# Fitting a minibinder to a ferritin-like protein

This site on a bacterial ferritin-like domain-containing protein mixes nonpolar side chains with charged and polar ones, many of them acidic, on a mostly helical surface. Covering nonpolar groups is generally favorable, but taking water away from polar groups is costly unless they find new partners. The binder, an 82-residue helical miniprotein, has to balance the two.

Target sequence: MPAVTPKPVKTSDEAEDMLRFDLENEKETIRNYRRRIKQADELNEFALGEDLREILRDEQDHLNALATALGIDTPDPGIAD

Starting binder sequence: SLRELLREAVAEVLEPARVERARAEAAGEPFEMSDDLRDHVRKGFRILRRQYREAADDPELQRAIEDLMEELEARLEEIESN

Every structure and outcome here is a computed prediction, with nothing measured in a laboratory. Each mutant of the binder is made from, and compared with, the reference: the best design so far, initially the starting sequence.

## 1. Q51H

Problem: Binder Gln51, on helix 2, just grazes target Leu48. What does histidine do here?

Solution: Predicted binding is far weaker. His51 rests against target Ala47 and Leu48 and hydrogen-bonds to target Asp51, while binder Leu6 loses its contact with that leucine. The ring may disturb neighboring packing.

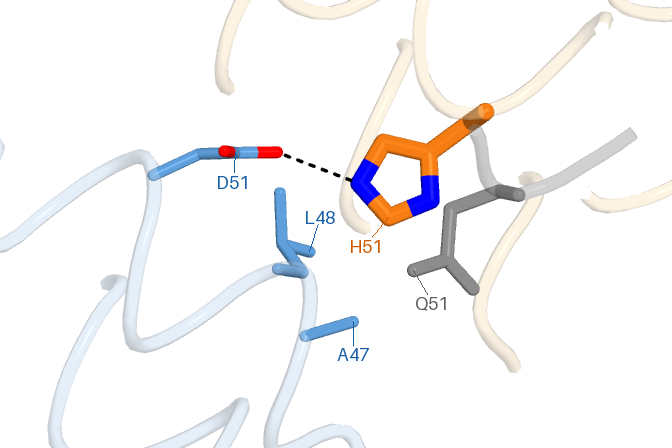
Q51H, with the old side chain in gray, the new one in orange, and target Ala47, Leu48 and Asp51 in blue. The close-ups each come from a single predicted structure, whose polar contacts are dashed; the description keeps to bonds found in a majority of the models.

## 2. L5Q

Problem: Binder Leu5, on helix 1, nestles against target Gln39, Ala40 and Leu48. How does glutamine compare?

Solution: The mutant underperforms badly in silico. It cannot be placed reliably on the target, so its contacts are unknown. A polar amide probably suits this largely nonpolar patch poorly.

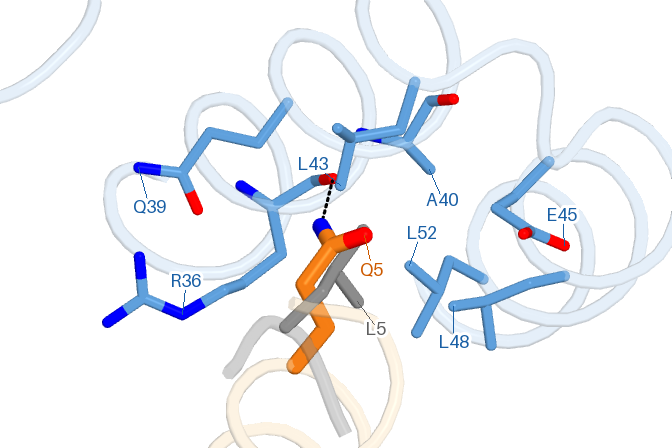
L5Q among target Gln39, Ala40, Leu43 and Leu48.

## 3. R23E

Problem: Binder Arg23, on helix 1, lies against target Phe21 and forms a salt bridge with target Asp22. What follows from reversing its charge?

Solution: Predicted binding is about the same, and the reference stays. Glu23 still touches target Phe21 but puts a negative charge near target Asp22. The salt bridge apparently contributes little.

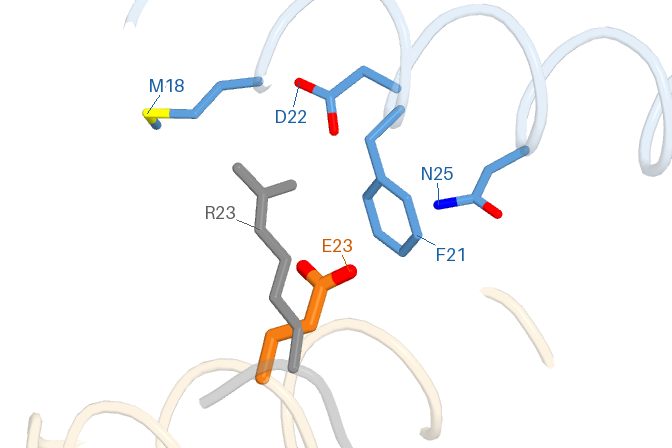
R23E beside target Phe21 and Asp22.

## 4. A9S

Problem: Binder Ala9, on helix 1, scarcely reaches target Arg36. What does adding a hydroxyl do?

Solution: Little changes in silico, so alanine stays. Ser9 only brushes target Arg36 and Leu52, and is probably too short to engage either.

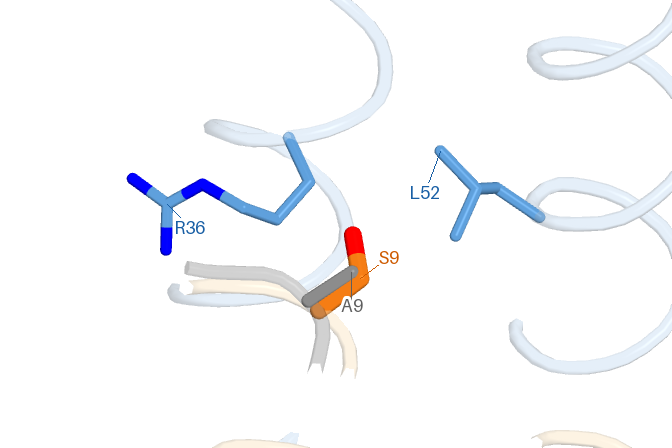
A9S with target Arg36 and Leu52.

## 5. E20T

Problem: Binder Glu20, on helix 1, sits near the similarly charged target Asp22. How does neutral threonine fare?

Solution: The mutation is expected neither to help nor to hurt, and is not kept. Thr20 makes no lasting target contact, and the repulsion it removes appears to be minor.

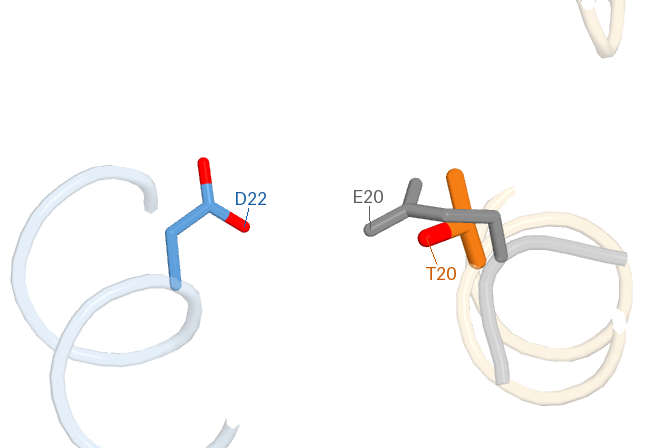
E20T with target Asp22.

## 6. L5I

Problem: Binder Leu5 contacts target Gln39, Ala40 and Leu48. What happens with its isomer, isoleucine?

Solution: The mutant roughly matches the reference in silico, and leucine stays. Ile5 leans on target Gln39 and Leu43. Aliphatic character seems to matter more here than exact branching.

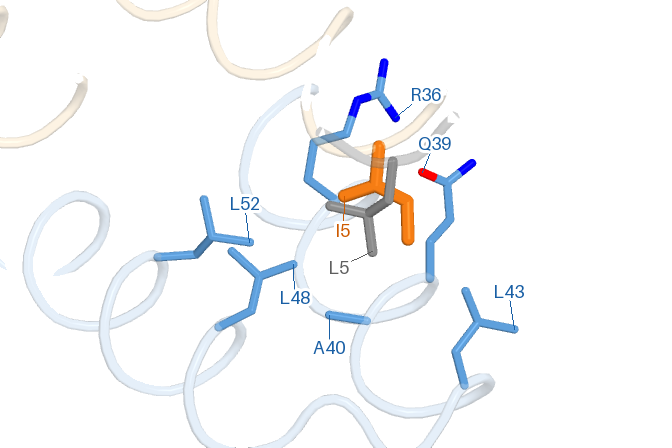
L5I among target Gln39, Ala40, Leu43 and Leu48.

## 7. Q51W

Problem: Binder Gln51 lightly touches target Leu48. How does tryptophan fare in its place?

Solution: It is expected to hurt greatly. Like histidine, Trp51 meets target Ala47 and Leu48 and hydrogen-bonds to target Asp51. These added contacts do not explain the loss, although both mutants suggest that a rigid ring fits poorly here.

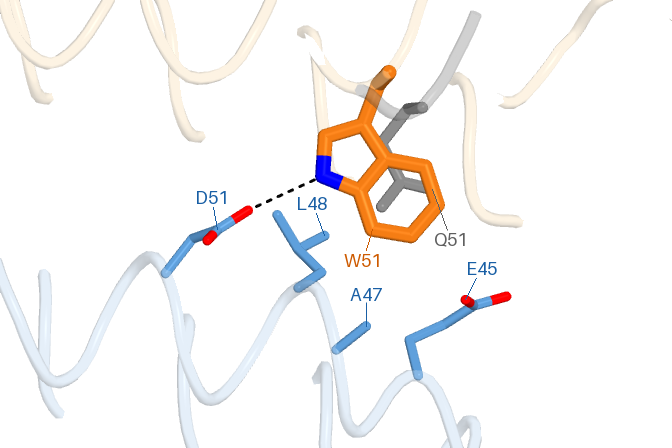
Q51W beside target Ala47, Leu48 and Asp51.

## 8. L5H

Problem: Binder Leu5 sits among target Gln39, Ala40 and Leu48. What is the effect of histidine?

Solution: Predicted binding is much weaker, and no dependable bound arrangement emerges. Taken with glutamine and isoleucine, this suggests that the position needs a nonpolar side chain.

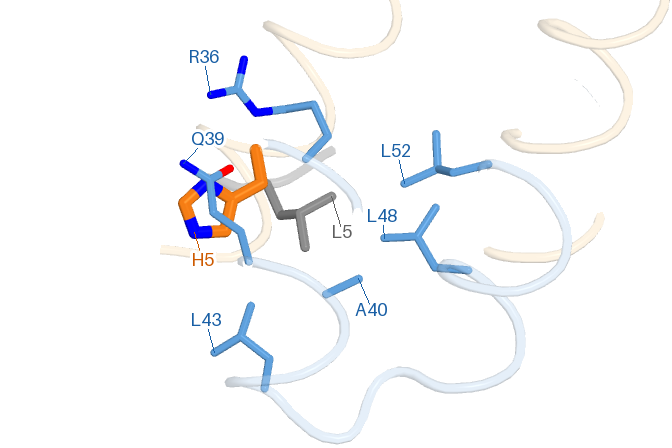
L5H with target Gln39, Ala40 and Leu48.

## 9. E8L, A9G and E20P

Problem: On helix 1, binder Glu8 lies against target Arg36, forming a salt bridge, and hydrogen-bonds to target Gln39. Binder Ala9 grazes the same arginine, and binder Glu20 is near target Asp22. What do these mutations do together?

Solution: The mutant underperforms by a wide margin in silico. Leu8 still touches target Arg36 but loses both polar links, Gly9 only skims that arginine, and Pro20 meets target Phe21.

Elsewhere, binder Val19 gains contact with target Phe21, binder Lys43 pairs with target Glu59, and binder Ile47 shifts from target Asp51 to Ile55. Binder Leu6 and Arg23 lose target Leu48 and Asp22, respectively. Glycine and proline may destabilize helix 1, but no single mutation can be blamed.

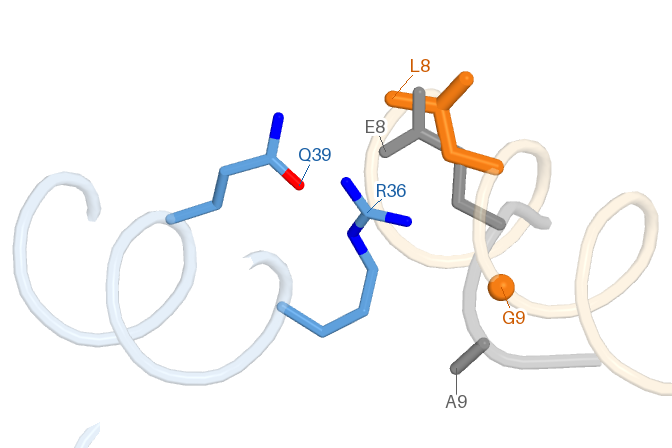
E8L and A9G beside target Arg36 and Gln39.

## 10. L2R, E8W and R50K

Problem: On helix 1, binder Leu2 touches target Glu45, and binder Glu8 engages target Arg36 and Gln39. On helix 2, binder Arg50 rests against target Asp51 in a salt bridge. How does this combination fare?

Solution: Predicted binding is far weaker, and the complex is too uncertain for contacts to be read. Lost charge pairing or added bulk could be responsible, but the mutations cannot be separated.

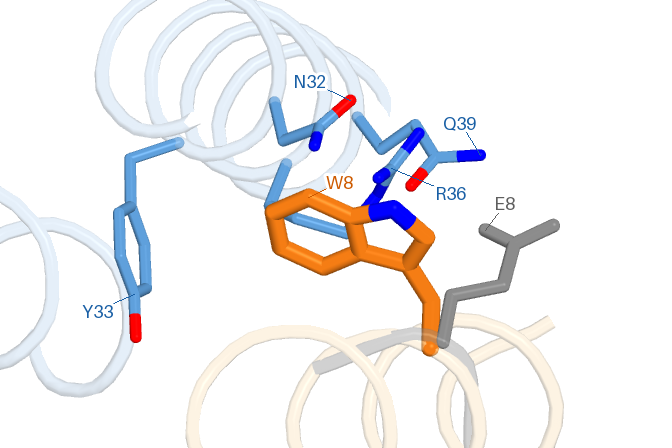
E8W, laid onto the reference's pose, with target Asn32, Tyr33, Arg36 and Gln39.

## 11. E15R

Problem: Binder Glu15, on helix 1, has no consistent partner on the target. What follows from reversing its charge?

Solution: The mutant outperforms the reference in silico and replaces it. Arg15 lies along target Glu28 and hydrogen-bonds to target Thr29. Its reach and positive charge probably suit this acidic neighborhood.

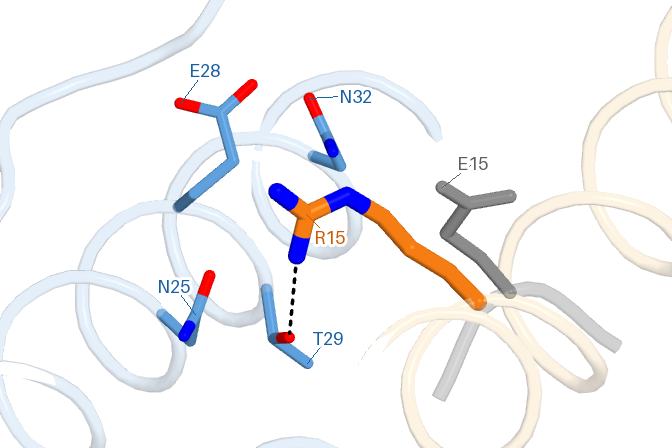
E15R near target Asn25, Glu28 and Thr29.

## 12. A9F

Problem: In the reference, which now carries E15R, binder Ala9 only brushes target Arg36. What does phenylalanine do?

Solution: Predicted binding is stronger, and A9F joins the reference. Phe9 settles against target Tyr33, Leu52 and Ile55, probably covering a hydrophobic patch that alanine and serine are too small to fill.

Binder Arg15 also gains hydrogen bonds to target Asn25, including its backbone, while binder Leu5 and Leu6 lose target Arg36 and Leu48, respectively. Among like charges, binder Asp39 approaches target Asp58, and binder Glu20 moves away from target Asp22.

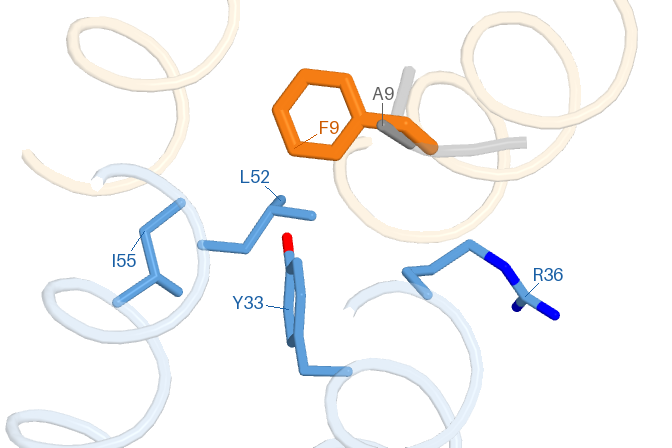
A9F with target Tyr33, Arg36, Leu52 and Ile55.

## 13. E8Q

Problem: Binder Glu8 lies against target Arg36 and forms a salt bridge with it. What happens when the acid becomes an amide?

Solution: Predicted binding holds about level, and glutamate stays. Gln8 keeps contact with target Arg36 and hydrogen-bonds to target Gln39, which may offset the lost salt bridge.

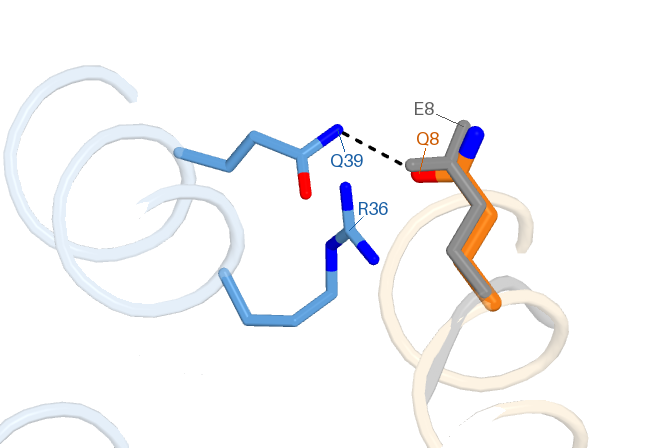
E8Q beside target Arg36 and Gln39.

## 14. R23Q

Problem: Binder Arg23 now touches target Met18 and pairs with target Asp22. How does glutamine compare?

Solution: The two are about even in silico, so the reference stands. Gln23 meets target Phe21 and hydrogen-bonds to target Asp22, while binder Glu8 loses its salt bridge to target Arg36. As with R23E, charge at position 23 seems unimportant.

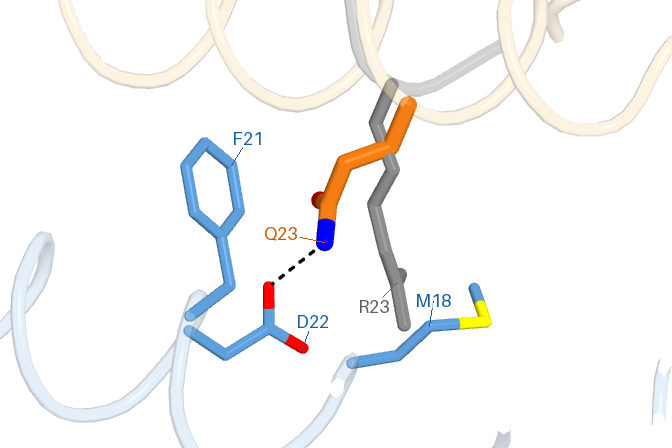
R23Q near target Met18, Phe21 and Asp22.

## 15. S1N

Problem: Binder Ser1, just before helix 1, grazes target Leu43. What is the effect of asparagine?

Solution: No real change in binding is expected, and serine stays. Asn1 makes the same glancing contact, probably too peripheral to matter.

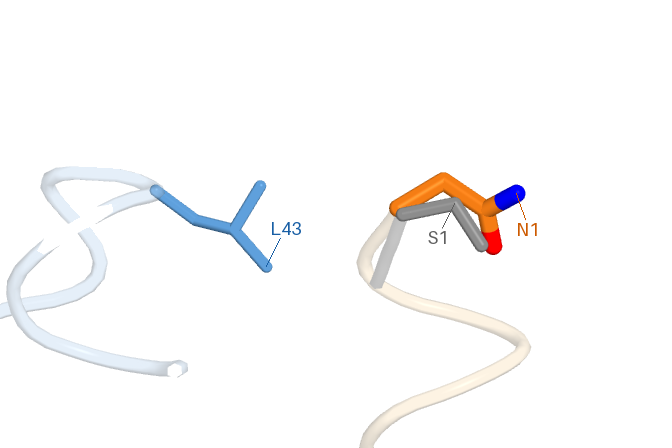
S1N with target Leu43.

## 16. E12D, L37Q and I47V

Problem: On helix 1, binder Glu12 contacts target Asn32, Tyr33 and Arg36, with a hydrogen bond to the asparagine and a salt bridge to the arginine. On helix 2, binder Leu37 has no regular target partner, and binder Ile47 touches target Asp51. What do these mutations do together?

Solution: The combination is expected to help and becomes the reference. Asp12 keeps the salt bridge and its packing against target Asn32 and Arg36, but loses the hydrogen bond and target Tyr33. Gln37 finds no stable partner, and Val47 only skims target Leu48, Asp51 and Ile55.

Binder Glu8 gains a hydrogen bond to target Gln39. Binder Pro16 meets target Thr29 and hydrogen-bonds through its backbone to target Asn25, while binder Arg23 loses its salt bridge. Shorter side chains may let helix 1 sit more closely, but no mutation can be credited alone.

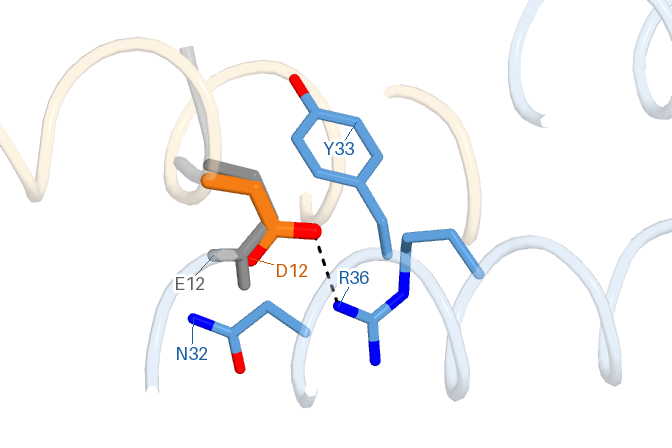
E12D beside target Asn32, Tyr33 and Arg36.

## 17. E20Q

Problem: In this reference, binder Glu20 is again near target Asp22. How does glutamine fare?

Solution: Predicted binding is essentially unchanged, so the reference stays. Gln20 hydrogen-bonds to target Asp22, and binder Arg23 regains target Met18 and Asp22, but binder Pro16 loses target Asn25 and Thr29. These changes may cancel, or, as E20T suggests, the position may matter little.

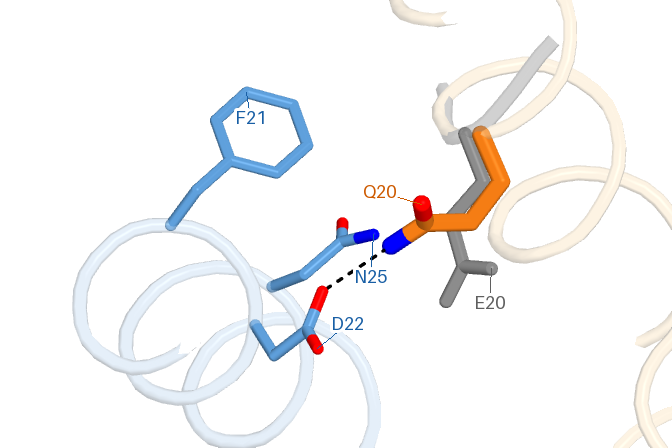
E20Q near target Phe21, Asp22 and Asn25.

## What this target wants

The best design is mutant 16, which carries A9F, E12D, E15R, L37Q and I47V. It far outperforms the starting design in silico, and its interface is predicted with confidence.

Final binder sequence: SLRELLREFVADVLRPARVERARAEAAGEPFEMSDDQRDHVRKGFRVLRRQYREAADDPELQRAIEDLMEELEARLEEIESN

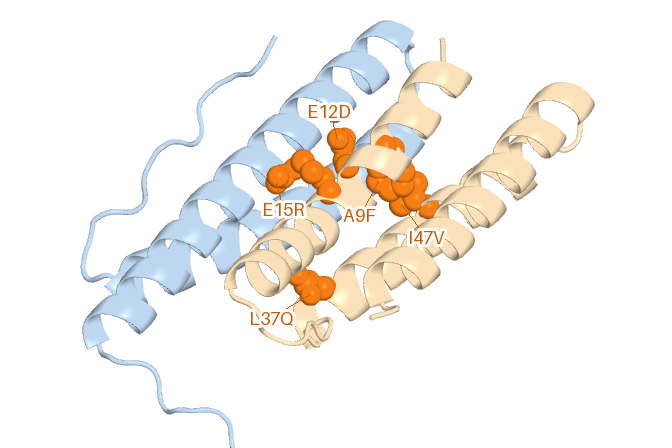
The final complex, with the target in pale blue, the binder in pale orange, and side chains that differ from the start as orange spheres.

The predictions favor a binder anchored through helix 1. Position 5 calls for an aliphatic side chain, leucine or isoleucine, near target Gln39 and the neighboring leucines. Phenylalanine at position 9 covers target Tyr33, Leu52 and Ile55, and arginine at position 15 engages target Asn25, Glu28 and Thr29.

Around target Arg36, the predictions accept glutamate or glutamine at binder position 8 and an acid at position 12, where aspartate is tested only alongside L37Q and I47V. On helix 2, binder His40 hydrogen-bonds to target Tyr33, and binder Lys43 and Arg50 pair with target Asp58 and Asp51, though no mutant isolates their contributions.

The predictions disfavor polar residues at binder position 5 and aromatic rings at position 51, even when those rings add contacts. Introducing glycine or proline into helix 1 is suspect, on the evidence of a combined mutant only. Adjusting charge at binder positions 20 and 23 is expected to make little difference.